# An antibody Fv against archaeal ribosomal protein uS10

The starting design was an antibody Fv set against a helix of uS10, a protein of the small ribosomal subunit. Nothing was measured at the bench: all structures and effects on binding were computed.

Target sequence: MKSYIKIRLEADNPEELQYVIDQIMQVAQAYNMKVVGPVPLPTKELKIVTRRTPCGDGSDTYETWRKRIRKRYITIYGDDKSIRNLLKIKVPPTVYIKIKMGQNKAK

Starting design: VH: EVQLVQSGAEVKKPGESLKISCRGSGYKLTSSYLGWVRQMPGKGLEWMGIIYTYYSYTRYSPSFQGQVTISADKSINTAYLQWSSLKASDTAMYYCARIAFNDYDGFGSLKYWGQGTLVTVSS VL: DIQMTQSPSSLSASVGDRVTITCRASQSINSFLNWYQQKPGKTPKLLIYAADKLVSGVPSRFSGSGSGTDFTLTISSLQPEDFATYYCQQHSYMFSISFGQGTKVEIK

Predicted starting complex, target first:
Amino acid sequence: MKSYIKIRLEADNPEELQYVIDQIMQVAQAYNMKVVGPVPLPTKELKIVTRRTPCGDGSDTYETWRKRIRKRYITIYGDDKSIRNLLKIKVPPTVYIKIKMGQNKAK
Amino acid sequence: EVQLVQSGAEVKKPGESLKISCRGSGYKLTSSYLGWVRQMPGKGLEWMGIIYTYYSYTRYSPSFQGQVTISADKSINTAYLQWSSLKASDTAMYYCARIAFNDYDGFGSLKYWGQGTLVTVSS
Amino acid sequence: DIQMTQSPSSLSASVGDRVTITCRASQSINSFLNWYQQKPGKTPKLLIYAADKLVSGVPSRFSGSGSGTDFTLTISSLQPEDFATYYCQQHSYMFSISFGQGTKVEIK
């Protein structure tokens, strides 16, 4: 019976997101773990509208800032000892990570 | 426009050290993946290694592991390729290139290249 | 390490010909394969990414196909400006990047 770990990653910076993914992939390769993904999930776009002109100006001008939150989903299969090596990855504070663990049942 | 500007051509003798540079112009390298590519005279492209500049996270092609050092100084927006002791076989053109990891630039592609640095090592 | 083998190593063709260049990976790389054009004395130029996605501004006579281990770059009607060396490049492990040895295309 093999264990698995499901990892969800979210970040607005695609390079920092890739940095975490690269580490995961390198550990998986080093310990001969099977990887499914990374699978991109739908990007969340956050829209922020602010007023550009000073208060009370008759010519209202608005600025729109957009923040795109990229999401990736990775599943890794291995024995419990091998999977523990994923504790070696370094996750920047700008990257959200959520982990679920489980075990595969017989077919 | 986004550009990668490399240091000038070098003529060196075997045994000398060398550090060549790649500076971003028109964008920040502080959160960028950069790769180094060698092209020996009349030969094809060879992947040397990669750096994520913010954390100085590096990976080398097996052929270049221990042969060169890839580094970065994010405060001056610059990445480096370095030899402690050059060999005549190091004579080549060296390119830096930005690796894209977003959907718009071709995931895992080298869209932006530096102009190249010619290194000649002869006695 | 993933080895990329291009075929042929060189070819000669006439303007208007259909040209096909192949690239084979030593193990599956899904569709994580790019194609580049390099003219003498110039930096490489990205033509195709994700095996079959044409880069904006690249002429439509260029196309890519394949997945897994076998990939093809096709030039449907060769033009004089297509004289160049073409390289495939894989990135299936994100940090494991390698190039094929190149295919030199000469115009008769």

Binder residues are marked HC (heavy chain) or LC (light chain), and unmarked residues are the target's. Numbering runs sequentially along each chain, without an antibody numbering scheme.

HC Y33, Y52, Y55 and Y57 lined the helix between E15 and Q26. HC R98 formed a salt bridge with E15, and HC R59 hydrogen-bonded to Q26. HC F101 and LC M94 rested on Q18, and LC F95 on M25.

## CDR-H2 and the start of the helix

Carrying Y to R at HC position 55, the binder was predicted to attach more firmly. The tyrosine had packed against Y19 and P92. Arginine kept both contacts and added a salt bridge to E16, probably because its long stem can pack while its tip supplies positive charge. This mutant became the running best.

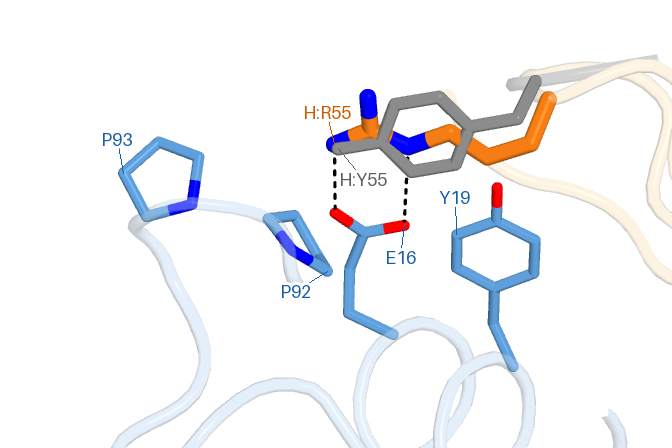
HC Y55R near E16, Y19 and P92, with the old side chain gray, the new one orange and target residues blue. Each close-up shows one of several predicted models, with close polar atoms joined by dashes; the text follows the consensus of the predictions, so the two can differ.

With Y to R at HC position 54, the modelled interface was likely better than that of the running best. The tyrosine had only leaned on E16, whereas arginine also formed a salt bridge with it, suggesting that this acidic spot welcomed a second positive charge. The substitution was carried forward.

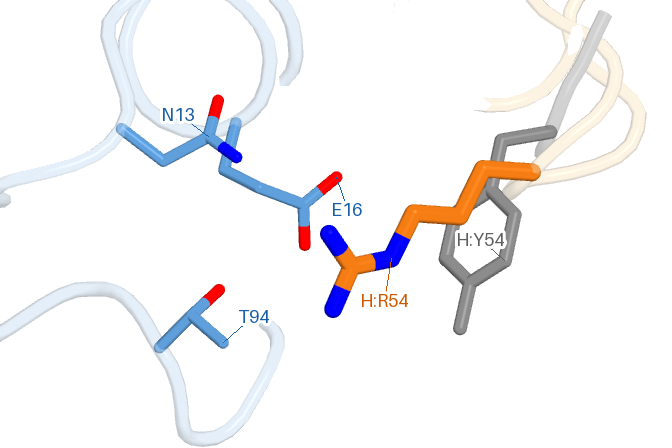
HC Y54R near N13, E16 and T94.

Checked in silico, Y to F at HC position 52 looked like a downgrade. The ring still packed on E15, E16 and Y19, but without its hydroxyl it lost a hydrogen bond to E16. That may explain the result, although contacts shifted elsewhere too, including loss of the salt bridge from HC D103 to R70. The tyrosine stayed.

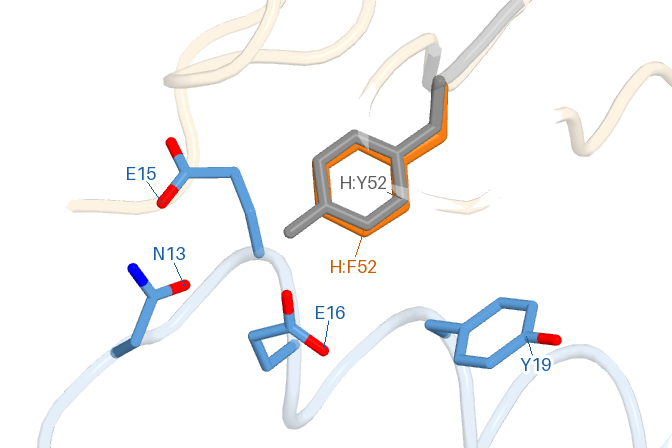
HC Y52F near E15, E16 and Y19.

## The helix face and its flanks

With Y to F at HC position 33, the binder was expected to hold about as firmly as before. Hydrogen bonds to the backbone of E15 and Y19 disappeared, while the ring kept its packing on E15 and Q18 and added Y19. This hydroxyl seemed dispensable, but the running best was unchanged.

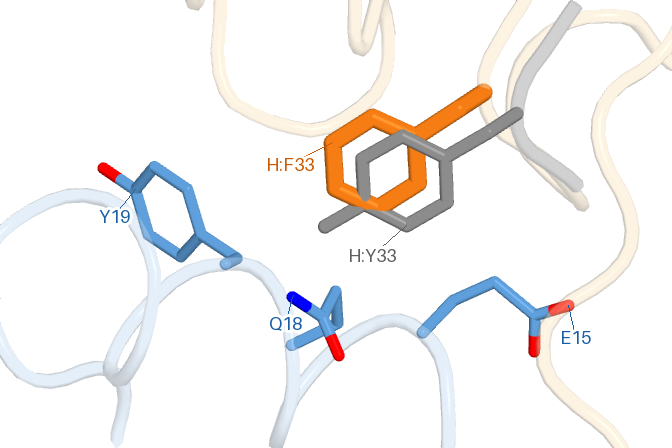
HC Y33F near E15, Q18 and Y19.

The predicted interface for F to W at LC position 95 was far worse. Phenylalanine had lain against D22, M25 and Q26, and the mutant could not be placed reliably on the target. The larger indole may not have fitted against the helix, and it was dropped.

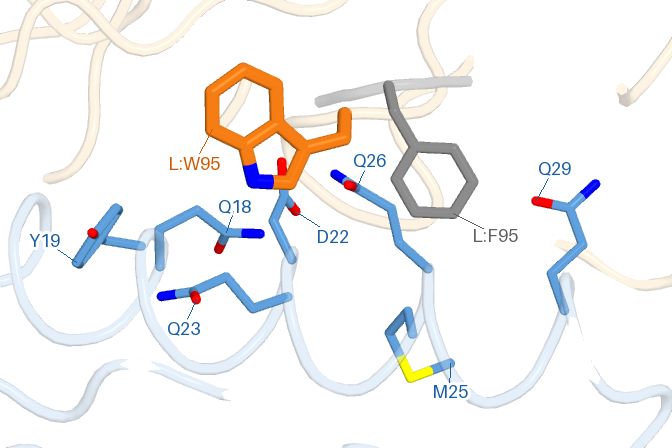
LC F95W, overlaid on the earlier pose, near D22, M25 and Q26.

In silico, F to H at HC position 107 looked like a wash. Phenylalanine had only grazed Q18, and histidine made no consistent contact, as one might expect at the rim of an interface. HC Y57 lost its hydrogen bonds to D22 and Q26 with little apparent cost. The substitution was not kept.

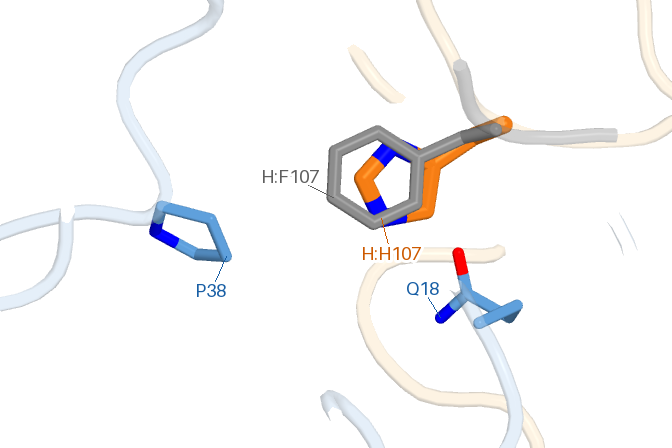
HC F107H near Q18 and P38.

Carrying R to F at HC position 55, the binder was predicted to attach far less firmly. Phenylalanine preserved the packing on Y19 and P92 but gave up the salt bridge to E16. Arginine had now outperformed two aromatic residues here, which pointed to its charge, and it remained.

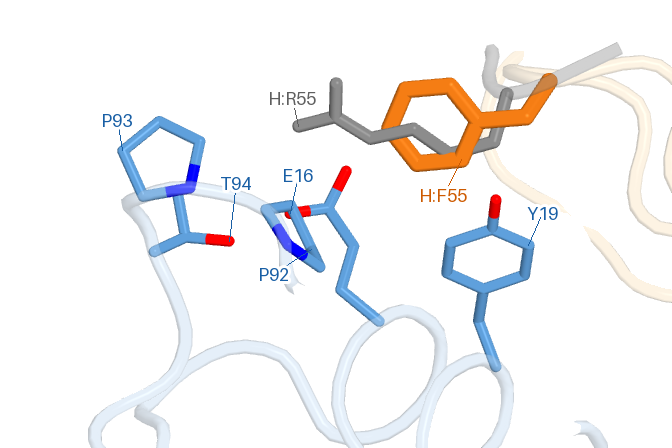
HC R55F near E16, Y19 and P92.

For Y to R at LC position 93, the computed interface fell far below the running best. The tyrosine had packed on M25 and P38, and no dependable pose emerged with arginine. Those nonpolar neighbours probably suited a ring better than a charge, so tyrosine was retained.

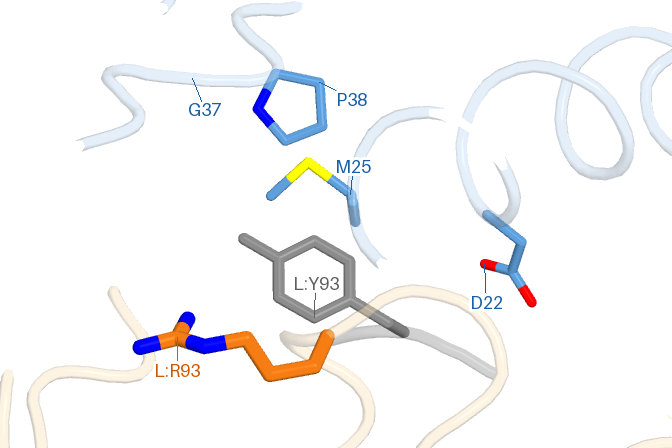
LC Y93R, overlaid on the earlier pose, near D22, M25 and P38.

Modelled together, Y to R at HC position 33 and Y to G at LC position 93 looked like a severe downgrade. The mutant's placement was uncertain. It had lost one ring from E15 and Q18 and another from M25 and P38, so neither substitution could be blamed alone. Both were discarded.

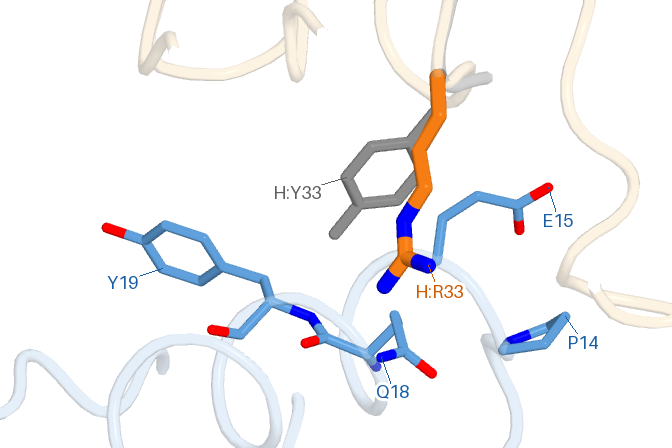
HC Y33R, overlaid on the earlier pose, near E15, Q18 and Y19.

With F to E at HC position 101, the binder was expected to hold far more weakly. Phenylalanine had covered P14, E15 and Q18, while glutamate yielded no trustworthy pose and was rejected. It plausibly both removed packing surface and brought a negative charge up against E15.

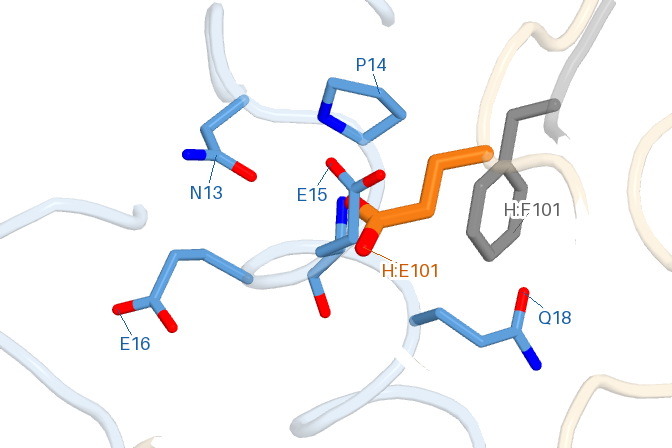
HC F101E, overlaid on the earlier pose, near P14, E15 and Q18.

## The heavy chain from Q26 back to P14

The predicted interface for R to F at HC position 59 was far poorer than that of the running best. Arginine had packed against Q26 and hydrogen-bonded to it, and the mutant's position was left unresolved. Phenylalanine cannot make that bond, but the bond had also lapsed in an improved design, so it is an incomplete explanation. Arginine stayed.

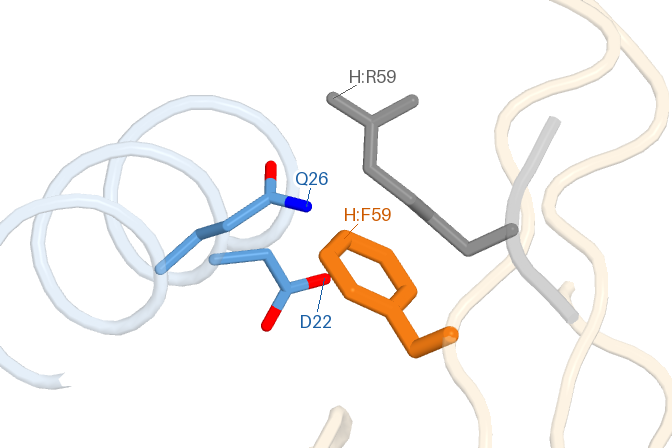
HC R59F near D22 and Q26.

Checked computationally, Y to W at HC position 57 looked like a large step down. Tyrosine had packed on Y19 and D22 and hydrogen-bonded to D22 and Q26. Tryptophan lay on Y19 and P92 instead, without those bonds, and HC R59 no longer packed on Q26. The extra bulk may have been hard to accommodate, and it was not adopted.

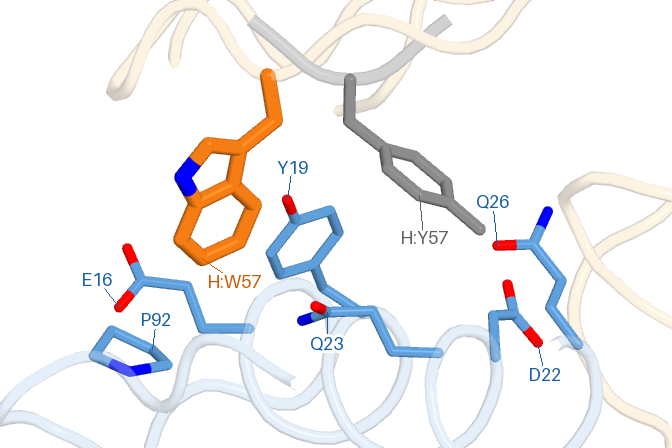
HC Y57W near Y19, D22, Q26 and P92.

Carrying F to Y at HC position 101, the binder was predicted to attach much less firmly. The ring kept P14 and Q18 but lost E15, and the salt bridge from HC D103 to R70 vanished. With glutamate also disfavored, this site seemed to prefer a wholly nonpolar ring, so phenylalanine remained.

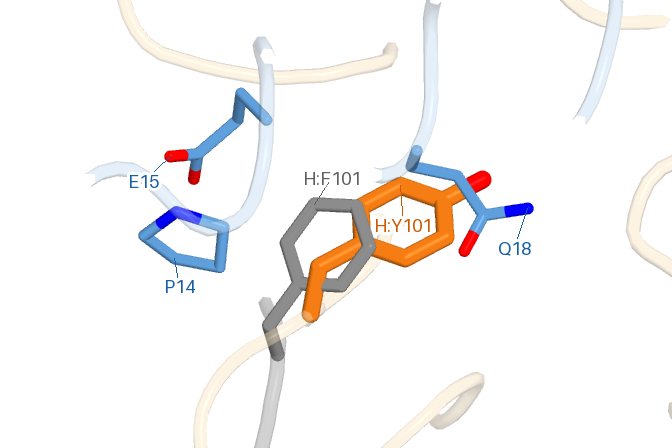
HC F101Y near P14, E15 and Q18.

Pairing Y to R at HC position 33 with G to I at HC position 106 gave a far worse modelled interface. No convincing pose was found, and neither was kept. Arginine replaced the ring on E15 and Q18, while isoleucine added bulk where glycine had skimmed Q18 and R72. HC R33 had now appeared in two poor mutants, but never alone.

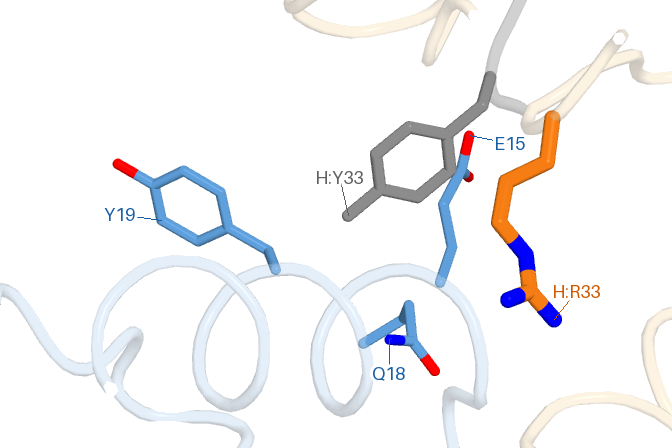
HC Y33R near E15, Q18 and Y19.

In silico, Y to N at HC position 52 with Y to R at HC position 57 looked like a major downgrade. Both tyrosines had packed on Y19 and made hydrogen bonds to the helix, and the mutant could not be positioned with confidence. Losing both rings may have been too costly, though their separate effects were unknown. The pair was set aside.

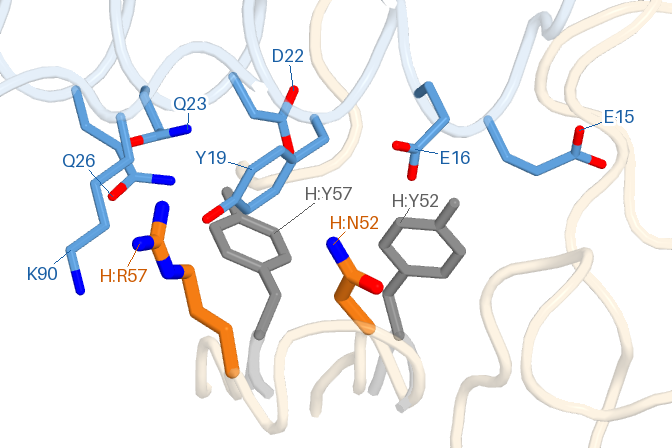
HC Y52N and Y57R, overlaid on the earlier pose, near E16, Y19, D22 and Q26.

With Y to D at HC position 57 and D to T at HC position 105, the binder was predicted to attach more firmly. HC D57 gave up the tyrosine's contacts with D22 and Q26, but still packed on Y19 and now hydrogen-bonded to it. HC T105 brushed P40 and R72, where aspartate had brushed R72. Elsewhere, HC Y33 regained a hydrogen bond to D22, and LC Y93 packed on D22. Credit could not be divided between the substitutions, and both were kept.

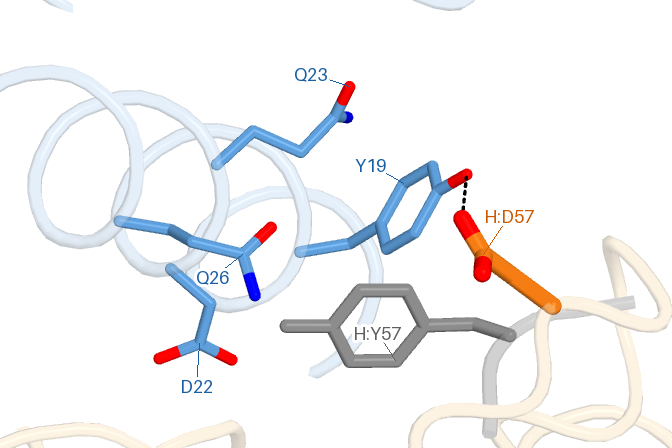
HC Y57D near Y19, D22, Q23 and Q26.

## What this surface favors

The best design overall carried HC R54, R55, D57 and T105. Its predicted binding was far better than that of the start, with moderate confidence in the modelled interface.

Final design: VH: EVQLVQSGAEVKKPGESLKISCRGSGYKLTSSYLGWVRQMPGKGLEWMGIIYTRRSDTRYSPSFQGQVTISADKSINTAYLQWSSLKASDTAMYYCARIAFNDYTGFGSLKYWGQGTLVTVSS VL: DIQMTQSPSSLSASVGDRVTITCRASQSINSFLNWYQQKPGKTPKLLIYAADKLVSGVPSRFSGSGSGTDFTLTISSLQPEDFATYYCQQHSYMFSISFGQGTKVEIK

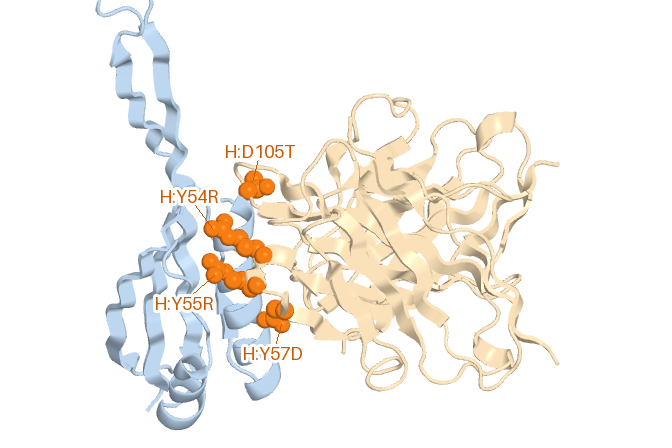
The final complex, with the target pale blue, the binder pale orange and side chains that differ from the start as orange spheres.

The predictions favor positive charge beside E16, from arginines at HC 54 and 55, supported by the hydrogen-bonding tyrosine at HC 52. Along the helix, they favor phenylalanine at HC 101 against E15 and Q18, tyrosine or phenylalanine at HC 33, and arginine at HC 59 by Q26. LC Y93 and F95 supply aromatic packing around D22 and Q26. HC 57 can be a small hydrogen-bonding partner for Y19, at least alongside HC T105. Beyond the helix, HC D103 and Y104 reach R70, R72 and P40, although neither was varied.

The predictions argue against tryptophan at HC 57 or LC 95, glutamate or tyrosine at HC 101, arginine at LC 93, and phenylalanine at HC 52, 55 or 59.